# Editing a minibinder against a pyridoxamine 5'-phosphate oxidase family protein

The target is a pyridoxamine 5'-phosphate oxidase family protein from Burkholderiales, possibly just one domain of it.

Target sequence: MKIQAQHSQDLTLLAQLVQDMPVAMLASVDAQGRLLSQPMTPLEMDALGSLWFFIDLSSDKLSRLEAMNLSFCDTAHATYVSLSGRGEVATDRERIERLWSPLARPWFPDGPGSLNLALLKFTPDTAEYWDAPGSRVRRMLALAASAVIGKPLGLGSHQSLINLTGRPSAASIQESA

The binder has 63 residues and three helices, and starts as: EEDFFDFFYEAFLYKGDPKFLKAFAEFQKRVERAAKNGEFKNARERKEFVQKAFQEMLDRFRR

The target site includes strand residues Gln38, Pro39, Leu43 and Phe53 to Asp56, with Val23, Met40 and Thr41 in nearby loops. It also takes in a largely helical stretch from Ser101 to Pro109, containing Pro106 and Trp107.

All structures and effects on binding here are computed, not measured. Each variant edits the current lead, the best binder so far, and is compared with it.

## Lys47→Arg and Val50→Ser

Problem: In binder helix 3, Lys47 forms a salt bridge with target Asp56 and a hydrogen bond to Ser58, while Val50 rests on target Pro106 and Trp107. Is predicted binding gained or reduced with Lys47→Arg and Val50→Ser?

Solution: Sharply reduced, with no reliable pose modelled. Arginine keeps the charge, so the likelier culprit is a small, polar serine against two rings.

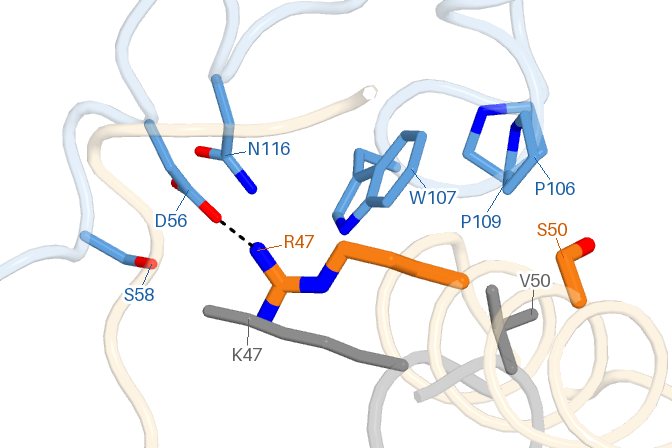
Lys47→Arg and Val50→Ser near target Asp56, Pro106 and Trp107, with old side chains gray, new ones orange and target residues blue. In every panel, a dashed line is a polar contact in that particular model; the text goes by what most predictions agree on, which may be fewer bonds.

## Tyr9→Ala and Val50→Ser

Problem: Tyr9, in binder helix 1, lies against target Val23, Pro39 and Met40, with a backbone hydrogen bond to Thr41. Val50 meets target Pro106 and Trp107. Do Tyr9→Ala and Val50→Ser hurt or help predicted binding?

Solution: They hurt badly, and no convincing pose emerges. Both remove nonpolar surface, probably loosening two separate patches at once.

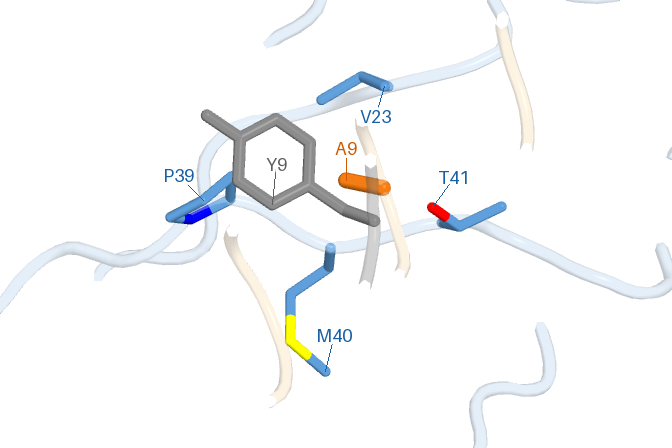
Tyr9→Ala beside target Val23, Pro39, Met40 and Thr41.

## Phe12→Thr and Arg46→Gly

Problem: Binder Phe12 covers target Thr41, Leu43 and Ser101, and binder Arg46 leans on target Pro109. Do Phe12→Thr and Arg46→Gly cost any predicted binding?

Solution: Yes, a great deal, and the binder's placement becomes uncertain. Both shrink a contacting side chain, and both new residues are poor helix formers, so the fold may suffer too.

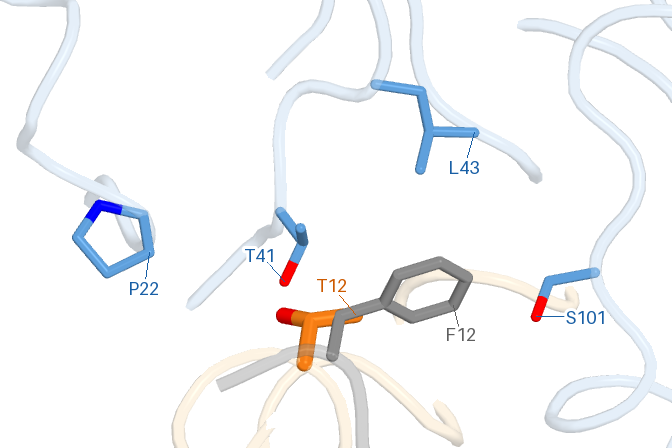
Phe12→Thr near target Thr41, Leu43 and Ser101, overlaid on the earlier pose.

## Glu1→Ala, Phe4→Leu and Phe27→Asn

Problem: Binder Glu1 has no lasting contact, Phe4 grazes target Ser59, and Phe27, in helix 2, sits on target Pro106 and Trp107. Are Glu1→Ala, Phe4→Leu and Phe27→Asn tolerated without loss of predicted affinity?

Solution: No, the predicted loss is large, with no dependable pose. Asn27 is a plausible cause, since it replaces a ring-on-ring contact with a short polar group.

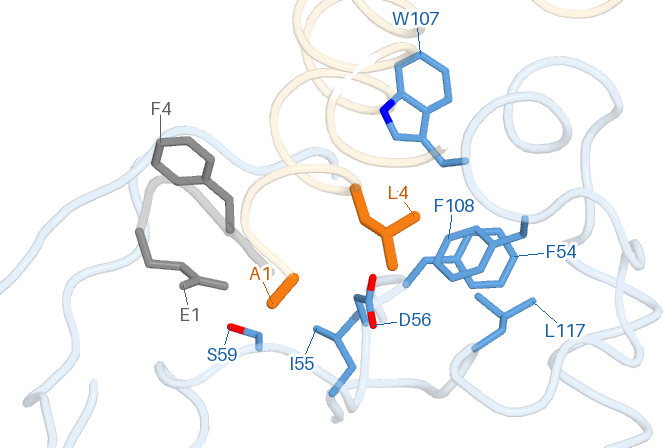
Phe4→Leu and Glu1→Ala with target Phe54, Asp56 and Ser59, overlaid on the earlier pose.

## Arg46→Lys and Lys47→Ile

Problem: Binder Arg46 touches target Pro109, and binder Lys47 bonds to target Asp56 and Ser58. Does predicted binding rise or fall with Arg46→Lys and Lys47→Ile?

Solution: It falls steeply, and no pose can be trusted. Isoleucine can form neither the salt bridge nor the hydrogen bond, which may explain the fall, though Lys46 could contribute.

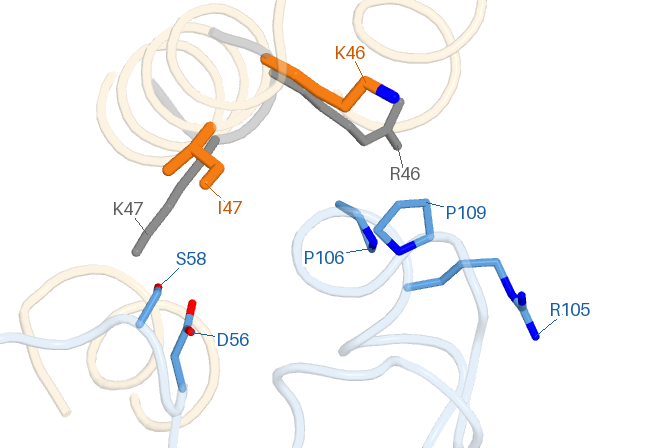
Arg46→Lys and Lys47→Ile near target Asp56, Ser58 and Pro109, overlaid on the earlier pose.

## Phe5→Gln, Asp6→Ala and Phe27→Trp

Problem: Binder Phe5 contacts target Gln38, Met40, Ile55 and Lys61. Binder Asp6 brushes target Gln38 and Pro39, and binder Phe27 meets target Pro106 and Trp107. Do Phe5→Gln, Asp6→Ala and Phe27→Trp help or hurt predicted binding?

Solution: They hurt, and the pose shifts. Gln5 keeps target Met40 and hydrogen-bonds to the target's Phe54 backbone, while Ala6 loses contact. Trp27 touches target Arg105 and Pro106 but, like binder Phe8, leaves Trp107. The larger ring may fit poorly, but the shift makes blame hard to assign.

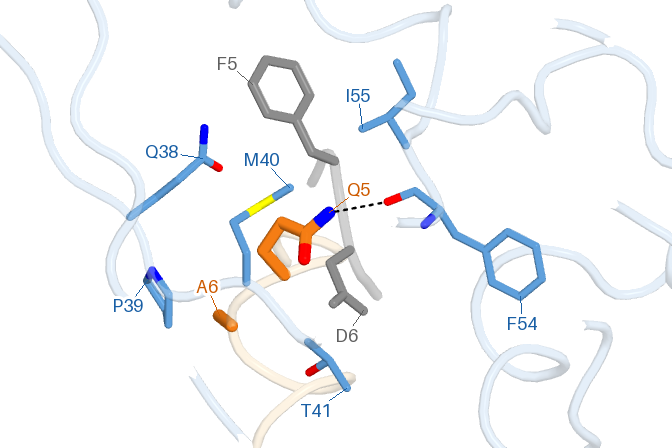
Phe5→Gln and Asp6→Ala near target Gln38, Met40 and Phe54, with the old binder overlaid on the new pose.

## Phe5→Ile and Phe54→Met

Problem: Binder Phe5 sits among target Gln38, Met40, Ile55 and Lys61. The binder's Phe54, in helix 3, rests on target Trp107. Is there a predicted cost to Phe5→Ile and Phe54→Met?

Solution: Yes, a heavy one, with no credible pose. Both stay hydrophobic, so shape probably matters: isoleucine branches near the backbone, and methionine offers tryptophan no flat face.

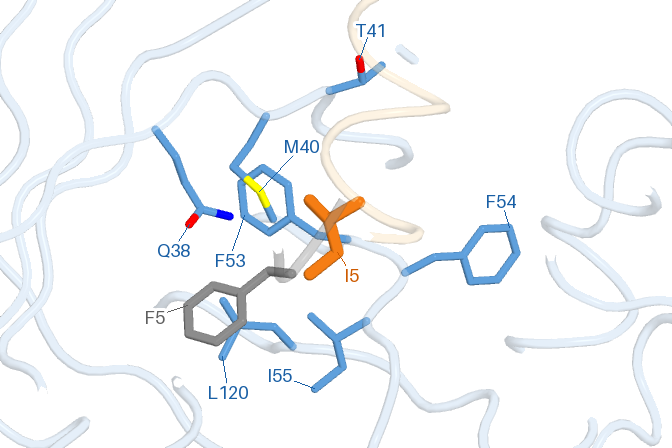
Phe5→Ile near target Gln38, Met40 and Ile55, overlaid on the earlier pose.

## Phe5→Ala and Phe12→Leu

Problem: Binder Phe5 reaches target Gln38, Met40, Ile55 and Lys61, while binder Phe12 covers target Thr41, Leu43 and Ser101. Does predicted affinity survive Phe5→Ala and Phe12→Leu?

Solution: Yes, and it even improves greatly, so both edits enter the current lead. Ala5 only skims target Gln38 to Met40, and Leu12 keeps Thr41. Binder Asp3 gains a hydrogen bond to target Ser59 and binder Phe4 reaches target Phe54, although binder Phe8, Phe24 and Phe27 lose Trp107. Less bulk may let helix 1 settle better, but neither edit can be credited alone.

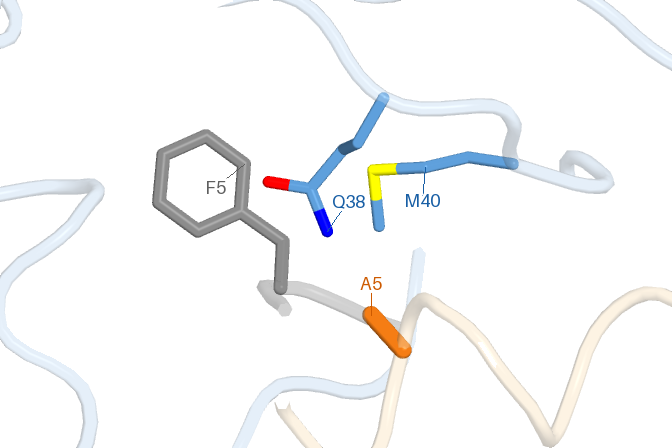
Phe5→Ala beside target Gln38 and Met40, with the old binder overlaid on the new pose.

## Ala5→Gln, Lys47→Arg and Phe54→Tyr

Problem: Binder Ala5 skims target Gln38 to Met40, Lys47 now only grazes target Asp56 and Ser58, and binder Phe54 meets target Trp107. Is predicted binding gained or reduced with Ala5→Gln, Lys47→Arg and Phe54→Tyr?

Solution: Reduced. Gln5 reaches target Met40 and Ile55, Arg47 finds no stable partner, and Tyr54 keeps Trp107. The contacts don't explain the decline well, though glutamine may crowd helix 1.

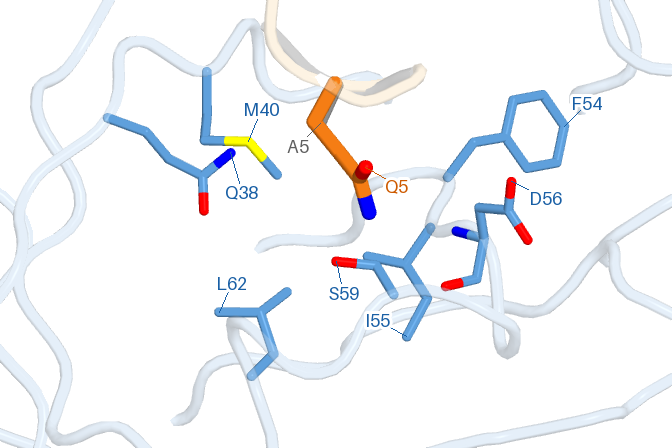
Ala5→Gln near target Gln38, Met40 and Ile55.

## Asp6→Ala and Val50→Ala

Problem: In the current lead, Asp6 forms a salt bridge with target Lys61, and Val50 rests on target Pro106 and Trp107. Do Asp6→Ala and Val50→Ala hurt or help predicted binding?

Solution: They hurt severely. Ala6 merely brushes target Pro39, Ala50 loses contact, and binder Tyr9 moves off target Val23 and Pro39. Alanine lacks the charge used at one position and seems too short for the other.

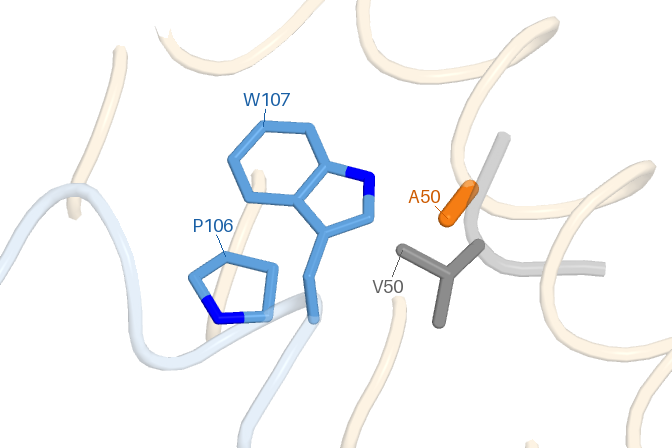
Val50→Ala opposite target Pro106 and Trp107.

## Glu1→Asp, Phe24→Tyr and Gln28→Glu

Problem: Binder Glu1 has a backbone hydrogen bond with target Lys61. In helix 2, Phe24 touches target Leu103 and Pro106, and Gln28 touches Pro106. Do Glu1→Asp, Phe24→Tyr and Gln28→Glu cost any predicted binding?

Solution: Yes, some is lost. Asp1 keeps its bond and Tyr24 adds one to the target's Leu103 backbone, but Glu28 only grazes Pro102 and Pro106. Extra polarity may suit this nonpolar patch poorly.

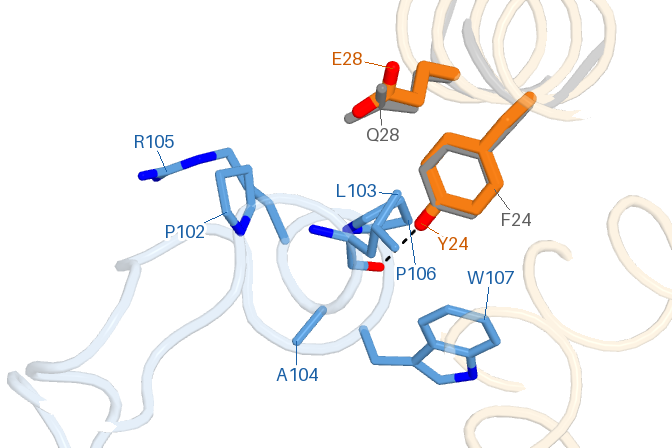
Phe24→Tyr and Gln28→Glu near target Pro102, Leu103 and Pro106.

## Glu1→Gln and Tyr9→Ala

Problem: Binder Glu1 makes its backbone hydrogen bond with target Lys61, and binder Tyr9 spans target Val23, Pro39 and Met40. Are Glu1→Gln and Tyr9→Ala tolerated without loss of predicted affinity?

Solution: No, predicted affinity drops. Gln1 retains the bond, but Ala9 cannot reach target Val23, and binder Leu13 loses target Pro22. The missing ring probably leaves this patch less covered.

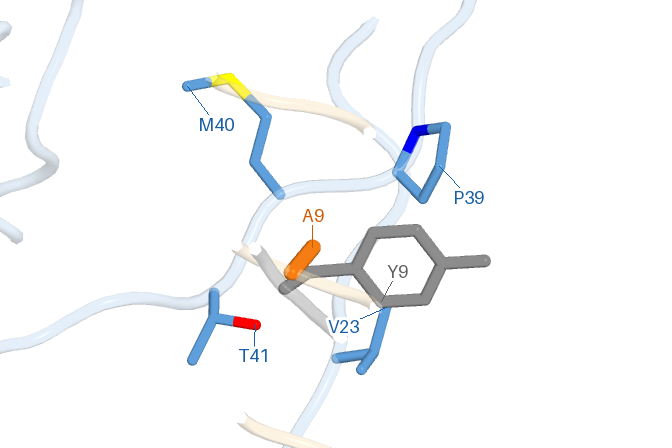
Tyr9→Ala facing target Val23, Pro39 and Met40.

## Tyr9→Asn and Phe54→Gln

Problem: Binder Tyr9 lies on target Val23, Pro39 and Met40, and binder Phe54 on target Trp107. Does predicted binding rise or fall with Tyr9→Asn and Phe54→Gln?

Solution: It falls a long way. Asn9 hydrogen-bonds to the target backbone at Pro39 and Thr41, and Gln54 to Trp107, while binder Glu1 and Asp3 lose hydrogen bonds. Polar groups must shed water to bond, so they may not repay the loss of two aromatic rings.

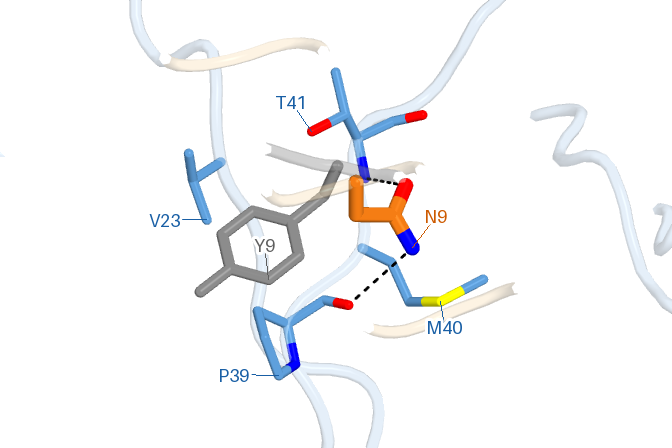
Tyr9→Asn beside target Val23, Pro39, Met40 and Thr41.

## Glu1→Gln, Glu2→Asp and Phe54→Met

Problem: Binder Glu1 bonds to target Lys61, Glu2 brushes that lysine, and binder Phe54 rests on target Trp107. Do Glu1→Gln, Glu2→Asp and Phe54→Met help or hurt predicted binding?

Solution: They hurt considerably. Gln1 and Asp2 hold no contact, and binder Asp3 loses its bond to target Gln38. Met54 still touches Trp107, so the cause could be a looser N-terminus, a poorer fit than the ring gave, or both.

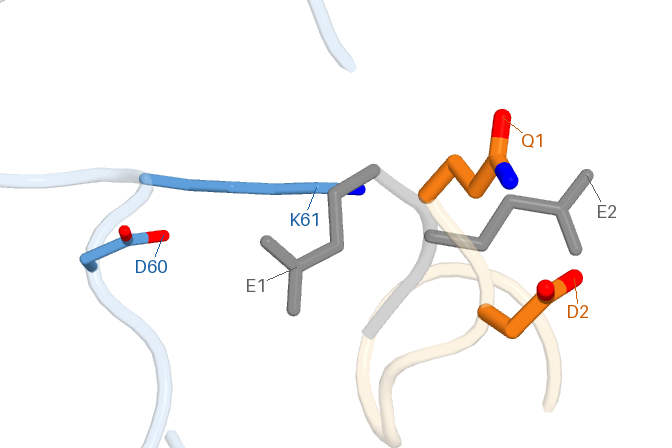
Glu1→Gln and Glu2→Asp near target Asp60 and Lys61.

## Phe7→Gly, Lys47→Arg and Gln51→Thr

Problem: Binder Phe7 now lies on target Trp107, which binder Gln51 grazes. Binder Lys47 is only lightly in touch with target Asp56 and Ser58. Is there a predicted cost to Phe7→Gly, Lys47→Arg and Gln51→Thr?

Solution: No, predicted binding improves, and all three join the current lead. Gly7 hardly meets the target and Thr51 has no lasting contact. Arg47 forms a salt bridge with target Asp56, lies against Trp107 and hydrogen-bonds to its backbone. Binder Phe8 gains target Leu43, Ser101 and Trp107, while Glu1 and Asp3 lose some contacts.

Arg47 appeared in two earlier variants that fared worse, so it is no guarantee. Here the smaller residues at 7 and 51 may give it room.

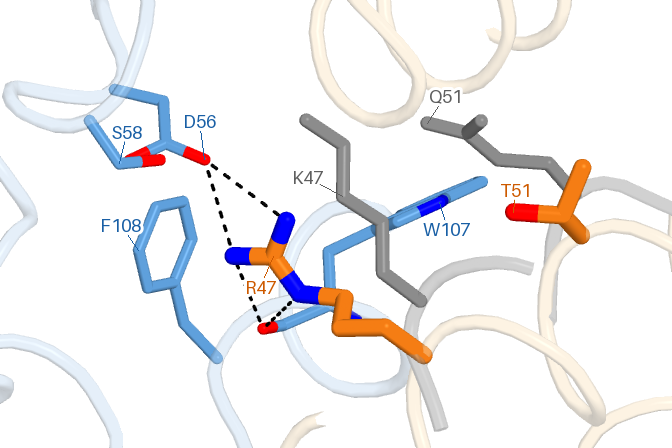
Lys47→Arg and Gln51→Thr near target Asp56, Ser58 and Trp107.

## Glu2→Ile, Tyr9→Ala and Phe27→His

Problem: Binder Glu2 now hydrogen-bonds to target Ser59. Binder Tyr9 contacts target Met40 and Phe53 and bonds to the target's Phe54 backbone, while binder Phe27 touches target Pro106. Does predicted affinity survive Glu2→Ile, Tyr9→Ala and Phe27→His?

Solution: No, the predicted loss is large. Ile2 loses contact, Ala9 keeps only Met40, and His27 stays on Pro106. Binder Phe8 and Phe24 leave target Trp107, and Arg47 loses its bond to that residue's backbone, suggesting the disturbance spreads across the interface.

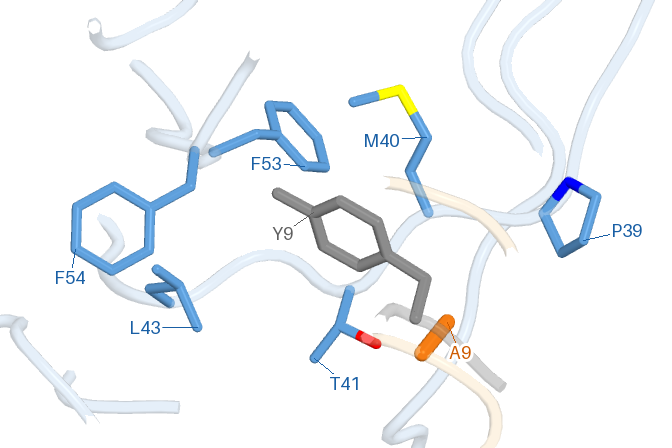
Tyr9→Ala near target Met40, Phe53 and Phe54.

## Gly7→Ala and Phe8→His

Problem: Binder Gly7 skims target Trp107, while Phe8 nestles among target Leu43, Phe54, Ser101, Leu103, Ala104 and Trp107. Is predicted binding gained or reduced with Gly7→Ala and Phe8→His?

Solution: Greatly reduced, with no reliable pose. Polar histidine probably suits this largely hydrophobic pocket poorly, though Ala7's added methyl may also intrude.

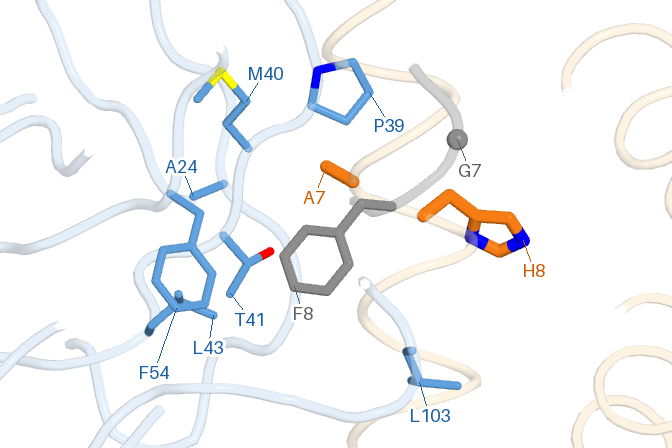
Phe8→His and Gly7→Ala near target Leu43, Phe54 and Leu103, overlaid on the earlier pose.

## Ala5→Gln, Tyr9→Ala and Glu32→Asp

Problem: Binder Ala5 brushes target Gln38, binder Tyr9 engages target Met40, Phe53 and Phe54, and binder Glu32 has no stable contact. Do Ala5→Gln, Tyr9→Ala and Glu32→Asp hurt or help predicted binding?

Solution: They hurt. Gln5 touches Met40 and bonds to the target's Phe54 backbone, and Asp32 forms a salt bridge with target Arg105. But Ala9 only grazes target Val23 and Thr41, and binder Phe4 loses target Ile55, Asp56 and Ala104. The lost packing seems to outweigh the polar gains.

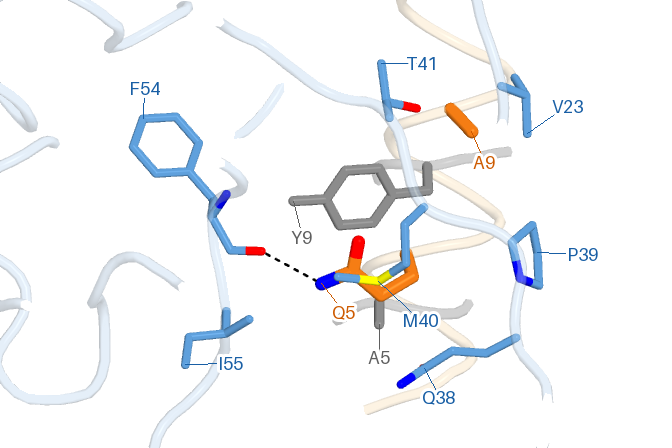
Tyr9→Ala and Ala5→Gln near target Val23, Gln38, Met40 and Phe54.

## Ala5→Gln and Phe54→Tyr

Problem: Binder Ala5 lightly touches target Gln38, and binder Phe54 rests on target Trp107. Do Ala5→Gln and Phe54→Tyr cost any predicted binding?

Solution: Yes, some is lost. Gln5 contacts target Ile55 and bonds to the Asp56 backbone, while Tyr54 keeps Trp107. The contacts give no clear reason, and either added polar group could be responsible.

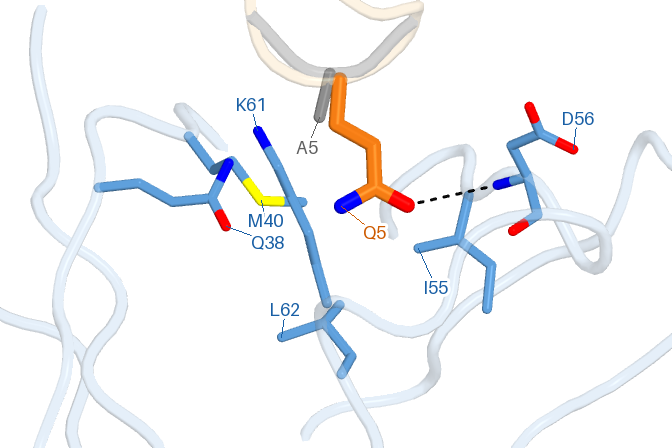
Ala5→Gln near target Gln38, Ile55 and Asp56.

## What this target wants from a binder

The best design carries Phe5→Ala, Phe7→Gly, Phe12→Leu, Lys47→Arg and Gln51→Thr. It has a confidently modelled interface and is predicted to bind far better than the start.

Final sequence: EEDFADGFYEALLYKGDPKFLKAFAEFQKRVERAAKNGEFKNARERREFVTKAFQEMLDRFRR

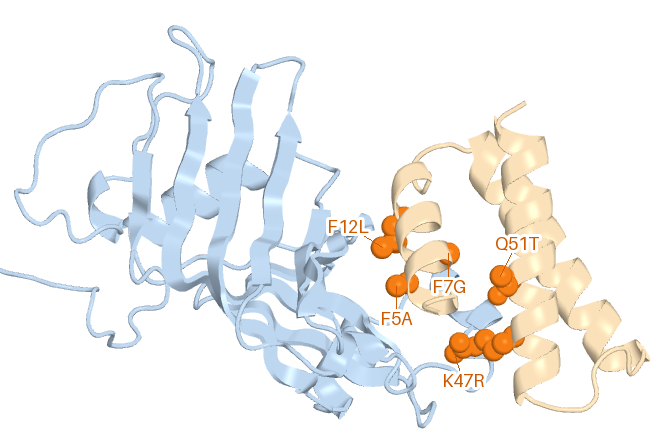
The final complex, with the target pale blue, the binder pale orange and side chains that differ from the start as orange spheres.

Every variant combines edits, so preferences at single positions are inferences. In binder helix 1, the predictions favor aromatic rings at 4, 8 and 9. Phe4 and Phe8 both reach target Phe54, Ala104 and Trp107, while Tyr9 covers target Met40 and Phe53 and bonds to the strand backbone. Around them, less bulk is favored: alanine at 5, glycine at 7 and leucine at 12.

Target Pro106 and Trp107 call for nonpolar partners, supplied by binder Phe24, Phe27, Val50 and Phe54. Long, positive side chains suit binder positions 46 and 47, with Arg46 bonding to the target's Pro106 backbone and Arg47 linking target Asp56 and Trp107.

The predictions argue against glutamine at binder position 5, shrinking Val50, or replacing Phe8, Tyr9, Phe27 or the binder's Phe54. Above all, they disfavor trading nonpolar packing for new hydrogen bonds or salt bridges.